Designing a minibinder for FliK

The target is the flagellar hook-length control protein FliK from Bacillaceae.

Target sequence: MSCCPEPQIVTVTTCNTFNTDQAAGDTPPGPVLIFSQATGSPSGYVTLTNFNASGDDANVSTDSTGLNIIATANPDNSVTVYVESLQELYVFSSTTGIQVLGQVTVQAIQTSRP

Starting binder sequence: NNYVELGPPEYHGDTLDILVRFYEQKSPGEYELKEEEILRVPLVKGAKKSFSKSFPNGQTTEVEVTVN

A model of the two together, with the target as the first chain:
């Protein structure tokens, strides 16, 4: 018999749509907040999907000014990245005034108990 | 545009509670809390709970908790 049961893994998955024409460097706030974690910083996967209708690349950053970009996707494309410490995520267009629309999916990985 | 905020997991013996807050953007840098939901799942392999919110601005947010 097994004396060490497997720990239960809990995944919290969020999916937010976005629609913005603001870019890094726009006056506050340019990049659009789409995800936050009130406490803790779980690891997880972030998928940026930039819809075909977008006029430019979409970007996801971990900071509100758009400096720490973790993912960039062309229109009609999807990019998935692993993030060791999820806290806040922001989405923005590569070019001010050019609309990007799509969705950001976050799969935050929690461990139920030791 | 909207954002979702995840609260910390709260364990209550055989169940897990996940607090989720949904915010609607009112103006640049200004968000209003529109919904607060507790997703309660039994800590049993395969348990799932989901919630979705559609906002008047046409944006949607979906959340799903899965126990593996």
């Amino acid at each position: 018999m097994s004396c060490c049961p497997e720990p239960q893994i809990v995944t919290v998955t969020t999916c937010n749509t976005f629609n913005t024409d603001q870019a890094a460097g726009d006056t506050p706030p340019g990049p659009v907040l789409i995800f936050s974690q009130a406490t803790g910083s779980p690891s997880g996967y972030v998928t940026l999907t930039n819809f075909n209708a977008s006029g430019d690349d979409a970007n996801v950053s971990t900071d509100s000014t758009g400096l720490n970009i973790i993912a960039t996707a062309n229109p009609d494309n999807s990019v998935t990245v692993y993030v060791e410490s999820l806290q806040e995520l922001y989405v923005f267009s590569s070019t001010t005034g050019i609309q990007v629309l799509g969705q950001v999916t976050v799969q935050a990985i929690q461990t139920s108990r030791p | 545009n909207n954002y979702v905020e995840l609260g910390p997991p709260e364990y209550h013996g055989d169940t897990l509670d996940i607090l989720v807050r949904f915010y609607e953007q009112k103006s640049p840098g200004e968000y209003e809390l529109k919904e607060e939901e507790i997703l309660r799942v039994p800590l049993v392999k395969g348990a799932k709970k989901s919630f979705s919110k559609s906002f008047p601005n046409g944006q949607t947010t979906e959340v799903e908790v899965t126990v593996n």

All structures and mutation effects described here come from computational prediction, and none has been measured.

Q: What does Y3F/L6F/K45L/Q59V do to the starting design? Tyr3 touches the target's Leu33 and Ile34, Leu6 its Val12, Thr14 and Phe35. Lys45 grazes target Gln8, and Gln59 hydrogen-bonds to target Thr17 and Phe18.

A: Predicted affinity decreases sharply. Val59 loses those bonds, and although Phe6 keeps leucine's partners, the binder's Val4 loses a backbone bond to target Ile34. A ring at position 6 may crowd the strand pairing, though no mutation is isolated.

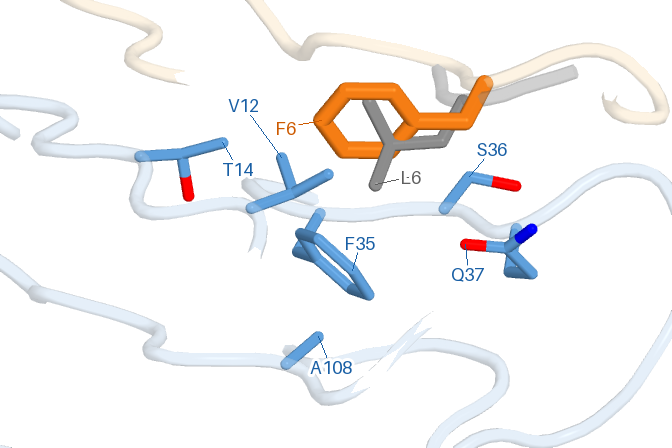
L6F beside target Val12, Thr14 and Phe35, with the old side chain gray, the new one orange and target residues blue. These views use one predicted model apiece and draw its polar contacts as dashes; the description keeps to bonds found in a majority of the models.

Q: What about T60I/E64T? Thr60 and Glu64 pair through their backbones with the target's Thr17 and Thr13.

A: Predicted affinity is essentially unchanged. Both pairings survive, probably because backbone hydrogen bonds depend little on these side chains.

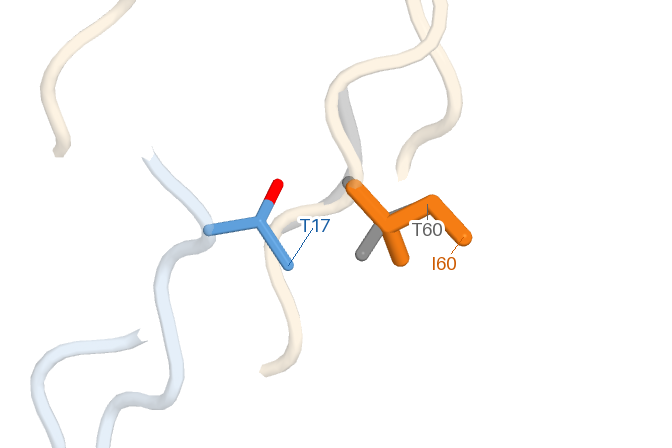
T60I beside target Thr17.

Q: How does P8E/S27K fare? Pro8 brushes the target's Gln37 and Thr39, while Ser27 has no lasting contact.

A: The modelled interface is about as good as before. Glu8 adds a hydrogen bond to target Thr39 without evident benefit, and Lys27 stays out of contact.

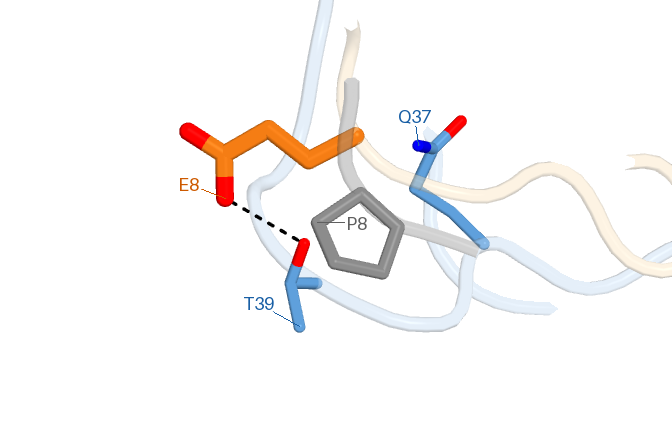
P8E near target Gln37 and Thr39.

Q: And P9I/P28I? These binder loop prolines rest against the target's Gln110 and its own Pro28, respectively.

A: No real change in affinity is expected. The isoleucines keep those contacts and add target Val10 and Thr27, so extra contact need not bring a gain.

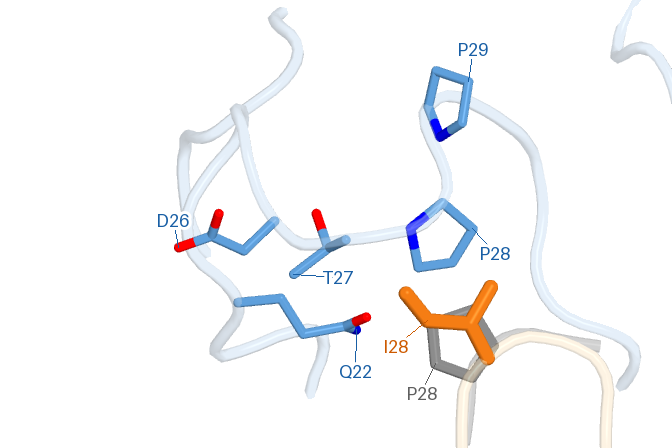
P28I near target Thr27, Pro28 and Pro29.

Q: What happens with V4H/E5T/E62I/V65I? Val4 lies against the target's Thr14 and Phe35, Glu5 against its Ala38 and Val65 against its Val12. Glu62 pairs with the backbone of target Cys15.

A: This variant is predicted to bind worse. His4 forms hydrogen bonds to target Thr14 and Asn16, but Ile65 only skims target Val12, and the binder's Ile18 loses it. Disturbed hydrophobic packing may outweigh the new bonds.

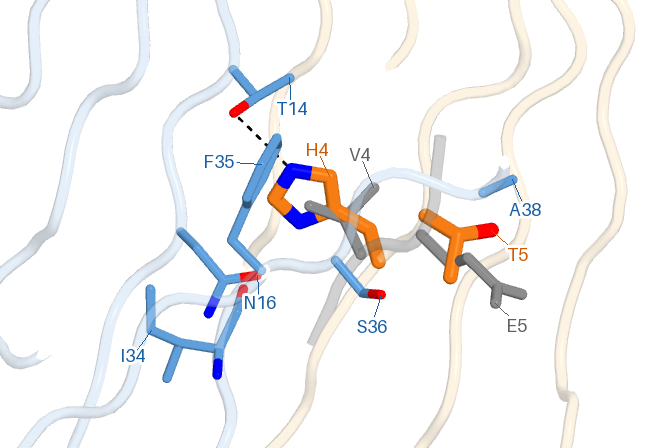
V4H and E5T with target Thr14, Asn16, Phe35, Ser36 and Ala38.

Q: How does E62K/V65F compare? Again, Glu62 pairs with target Cys15 and Val65 touches target Val12.

A: The modelled interface deteriorates greatly. Both contacts persist, but the binder's Ile18 loses target Val12, and its Pro9 and Gln59 also lose contacts. The bulky phenylalanine may displace its neighbours, although the charge reversal could also matter.

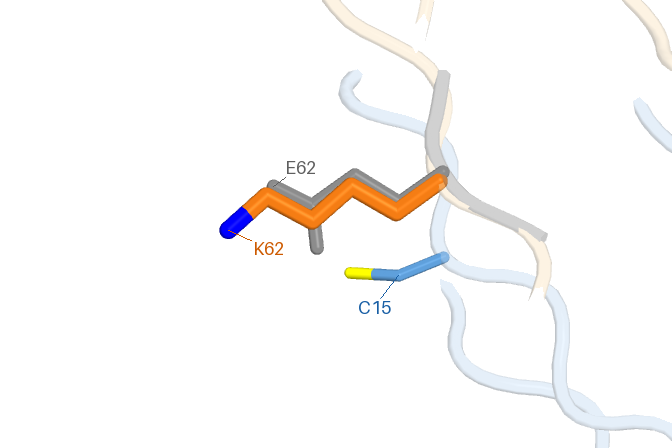
E62K beside target Cys15.

Q: What does G7H/P8E do? Gly7 makes only glancing contact with the target's Gln37 and Ala38, as Pro8 does with its Gln37 and Thr39.

A: Predicted affinity increases, making this the best design so far. His7 settles against target Ala38, while Glu8 touches target Thr39 and Gly40 and bonds to Thr39 through its backbone, as proline's nitrogen cannot. P8E made no difference alongside S27K, which hints that His7 or the combination is responsible.

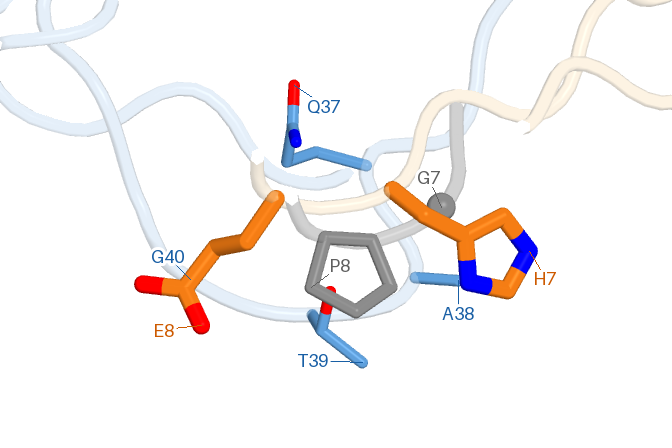
G7H and P8E with target Gln37, Ala38, Thr39 and Gly40.

Q: What follows from N1V/E8F? Asn1 hydrogen-bonds to the backbone of target Asn19 and touches target Val32, while Glu8 meets target Thr39 and Gly40.

A: The pair is predicted to impair binding severely. The binder cannot be placed reliably, so its new contacts are unknown. Losing the asparagine's bond or adding a large ring to the loop could be the cause.

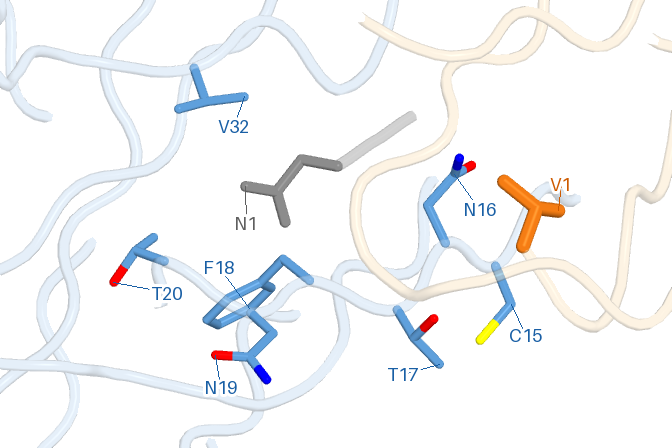
N1V, laid onto the earlier design's pose, near target Asn19 and Val32.

Q: What about E8A/L16D/Y31F/N68R? Glu8 holds target Thr39, Leu16 touches target Val10, Tyr31 grazes target Val32 and Leu33, and Asn68 hydrogen-bonds to target Ile9 and Thr11.

A: Predicted affinity stays about level. Ala8 and Arg68 keep backbone bonds to target Thr39 and Ile9, and Asp16 bonds to target Ser112, which the binder's Tyr11 releases. Glutamate appears dispensable at position 8.

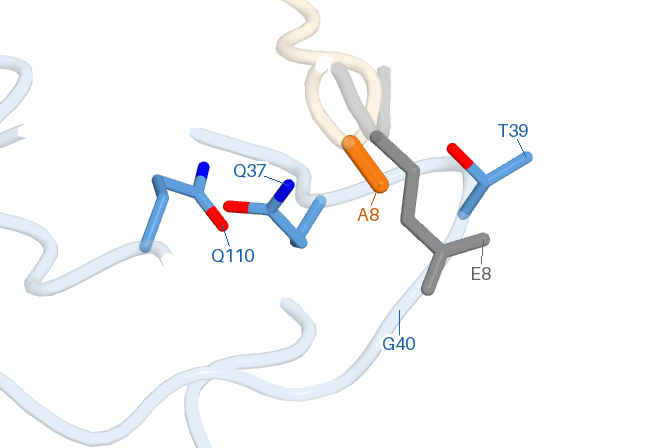
E8A near target Thr39 and Gly40.

Q: How does V4Y/L43R fare? Val4 nestles against the target's Thr14, Asn16 and Phe35 and pairs with its Ile34 and Ser36. Leu43 brushes target Gln8.

A: These mutations are expected to reduce affinity. Tyr4 hydrogen-bonds to target Thr14 but loses the backbone pairing with Ile34, while Arg43 stays peripheral. As with histidine, a ring seems too large for position 4.

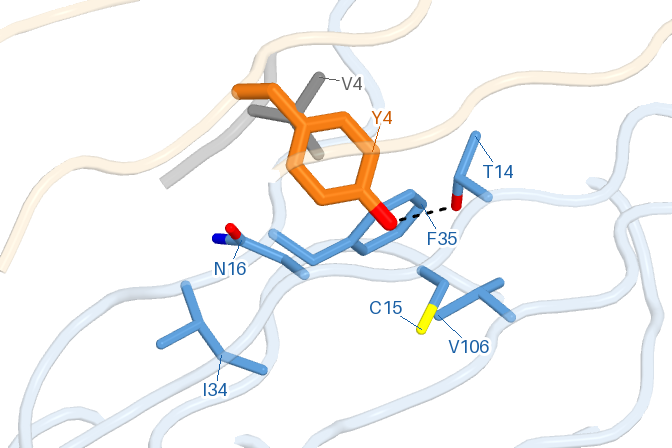
V4Y among target Thr14, Asn16, Ile34 and Phe35.

Q: What does L16A/F51Y/S52L/Q59D do? Leu16 touches target Val10, and Gln59 hydrogen-bonds to target Thr17 and Phe18. Phe51 and Ser52 have no stable contact with the target.

A: The modelled interface improves, and all four mutations enter the best design so far. The contacts do not explain why: Asp59 only grazes target Thr17, and the other three have no lasting contact, though the binder's Asn2 gains a bond to target Asn16. Gln59's bonds seem unnecessary.

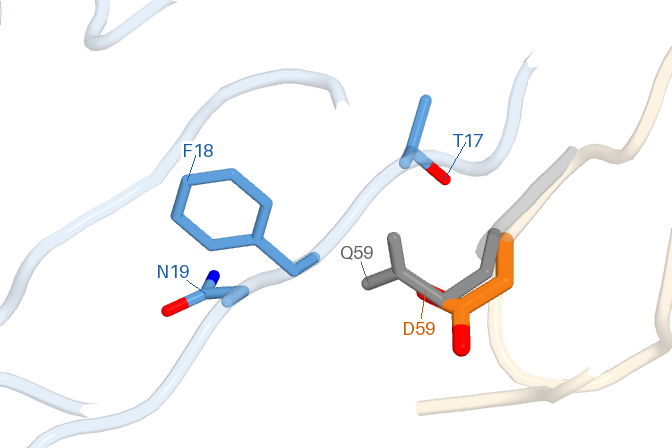
Q59D near target Thr17, Phe18 and Asn19.

Q: And P28V/V65T? The binder's Pro28 now just brushes the target's Pro28, while Val65 rests on target Val12.

A: Predicted affinity decreases. Val28 gains contact with target Gln22, but Thr65 hardly reaches target Val12. Threonine has valine's shape with a hydroxyl replacing one methyl, so the likely problem is polarity at a hydrophobic spot.

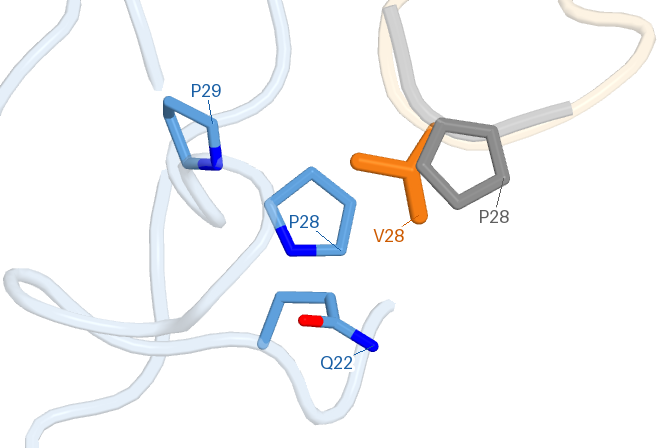
P28V near target Gln22, Pro28 and Pro29.

Q: What happens with L6Y/N68A? Leu6 sits among the target's Val12, Thr14 and Phe35, and Asn68 bonds to its Ile9 and Thr11.

A: The variant is predicted to bind far worse. Tyr6 adds a bond to the backbone of target Thr14, yet the binder's Val4 loses its pairing with target Ile34, just as with Phe6. Ala68 keeps only its backbone pairing. Since Arg68 was tolerated without asparagine's side-chain bonds, the ring is the likelier cause.

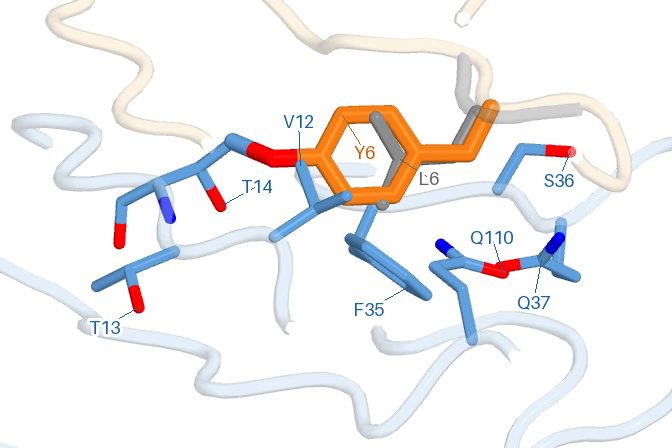
L6Y among target Val12, Thr14, Phe35 and Gln37.

Q: How does Y3M/Y11Q compare? Tyr3 lies on the target's Leu33 and Ile34, while Tyr11 bonds to the backbone of target Thr111 and touches Ser112.

A: The predicted effect on binding is negligible. Met3 also reaches target Phe35, and Gln11 pairs with the backbone of target Arg113 instead. Neither ring seems essential.

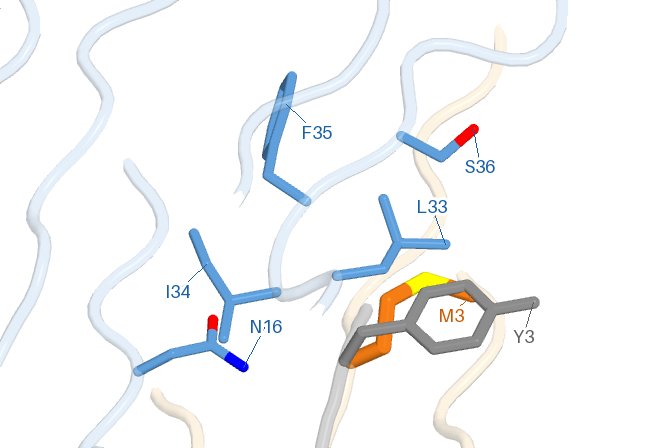
Y3M beside target Leu33, Ile34 and Phe35.

Q: What about P28L/L43Q? The binder's Pro28 skims the target's Pro28, and Leu43 bonds through its backbone to target Gln8.

A: Predicted affinity holds steady. Leu28 touches target Gln22, and Gln43 keeps the backbone bond. Both loop positions look permissive.

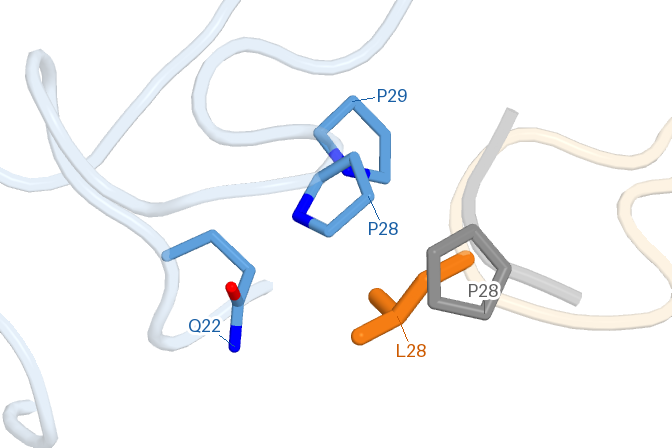
P28L near target Gln22, Pro28 and Pro29.

Q: What does Y3L/N68S do? Tyr3 contacts the target's Leu33 and Ile34, and Asn68 bonds to its Ile9 and Thr11.

A: The pair is expected to enhance affinity and gives the new best design so far. Leu3 adds target Phe35, Ser68 keeps only the backbone pairing with Ile9, and the binder's Asn2 gains a backbone bond to target Asn16. Leucine may fit this hydrophobic patch better, but Met3 reached the same residues without a gain, so the credit is uncertain.

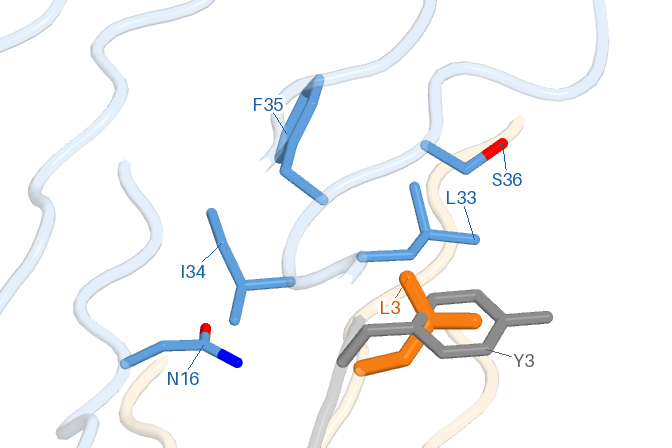
Y3L beside target Leu33, Ile34 and Phe35.

Q: How does Q25E/E64K fare? Gln25 grazes target Val32, and Glu64 pairs with the backbone of target Thr13.

A: The modelled interface neither improves nor deteriorates appreciably. Both contacts remain despite the changes in charge, again suggesting that position 64 contributes mainly its backbone.

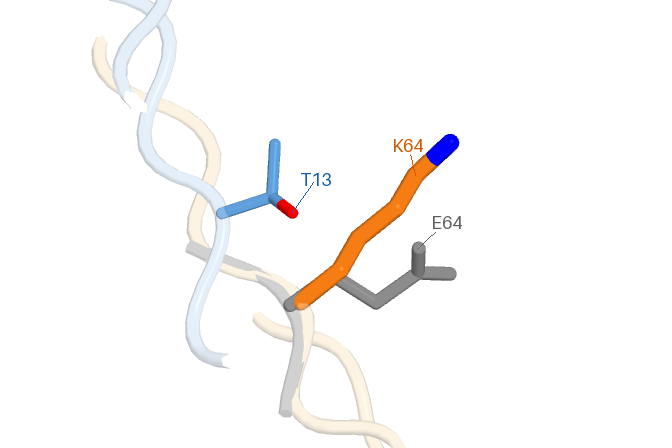
E64K beside target Thr13.

The best design overall carries Y3L/G7H/P8E/L16A/F51Y/S52L/Q59D/N68S. It has a confidently modelled interface and is predicted to bind far better than the starting design.

Final binder sequence: NNLVELHEPEYHGDTADILVRFYEQKSPGEYELKEEEILRVPLVKGAKKSYLKSFPNGDTTEVEVTVS

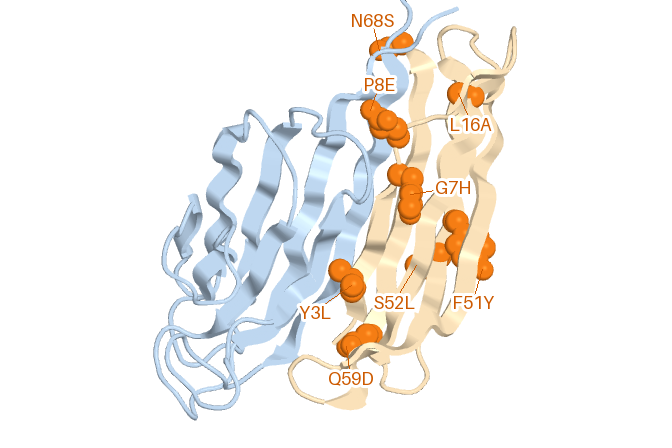
The final complex, with the target pale blue, the binder pale orange and side chains that differ from the start as orange spheres.

Q: What does this target want from a binder?

A: The predictions favor two paired strands. Binder positions 4 and 6 bond to the backbone of target Ile34, Ser36 and Ala38, while the even positions from 60 to 68 follow the target strand from Thr17 to Ile9. Side chains can vary at 60, 64 and 68, with serine at 68 in the best design.

Between these strands, the predictions favor modest hydrophobic side chains: Val4, Leu6, Ile18 and Val65 against the target's Val12, Thr14 and Phe35. Leucine at binder position 3 suits target Leu33 to Phe35, and His7 with glutamate or alanine at 8 suits target Ala38 and Thr39.

Avoid rings at binder positions 4, 6 and 65, even when they add hydrogen bonds, as well as isoleucine or threonine at 65 and the N1V/E8F combination. All of these appear only in variants predicted to bind worse, although each mutation was tested alongside others.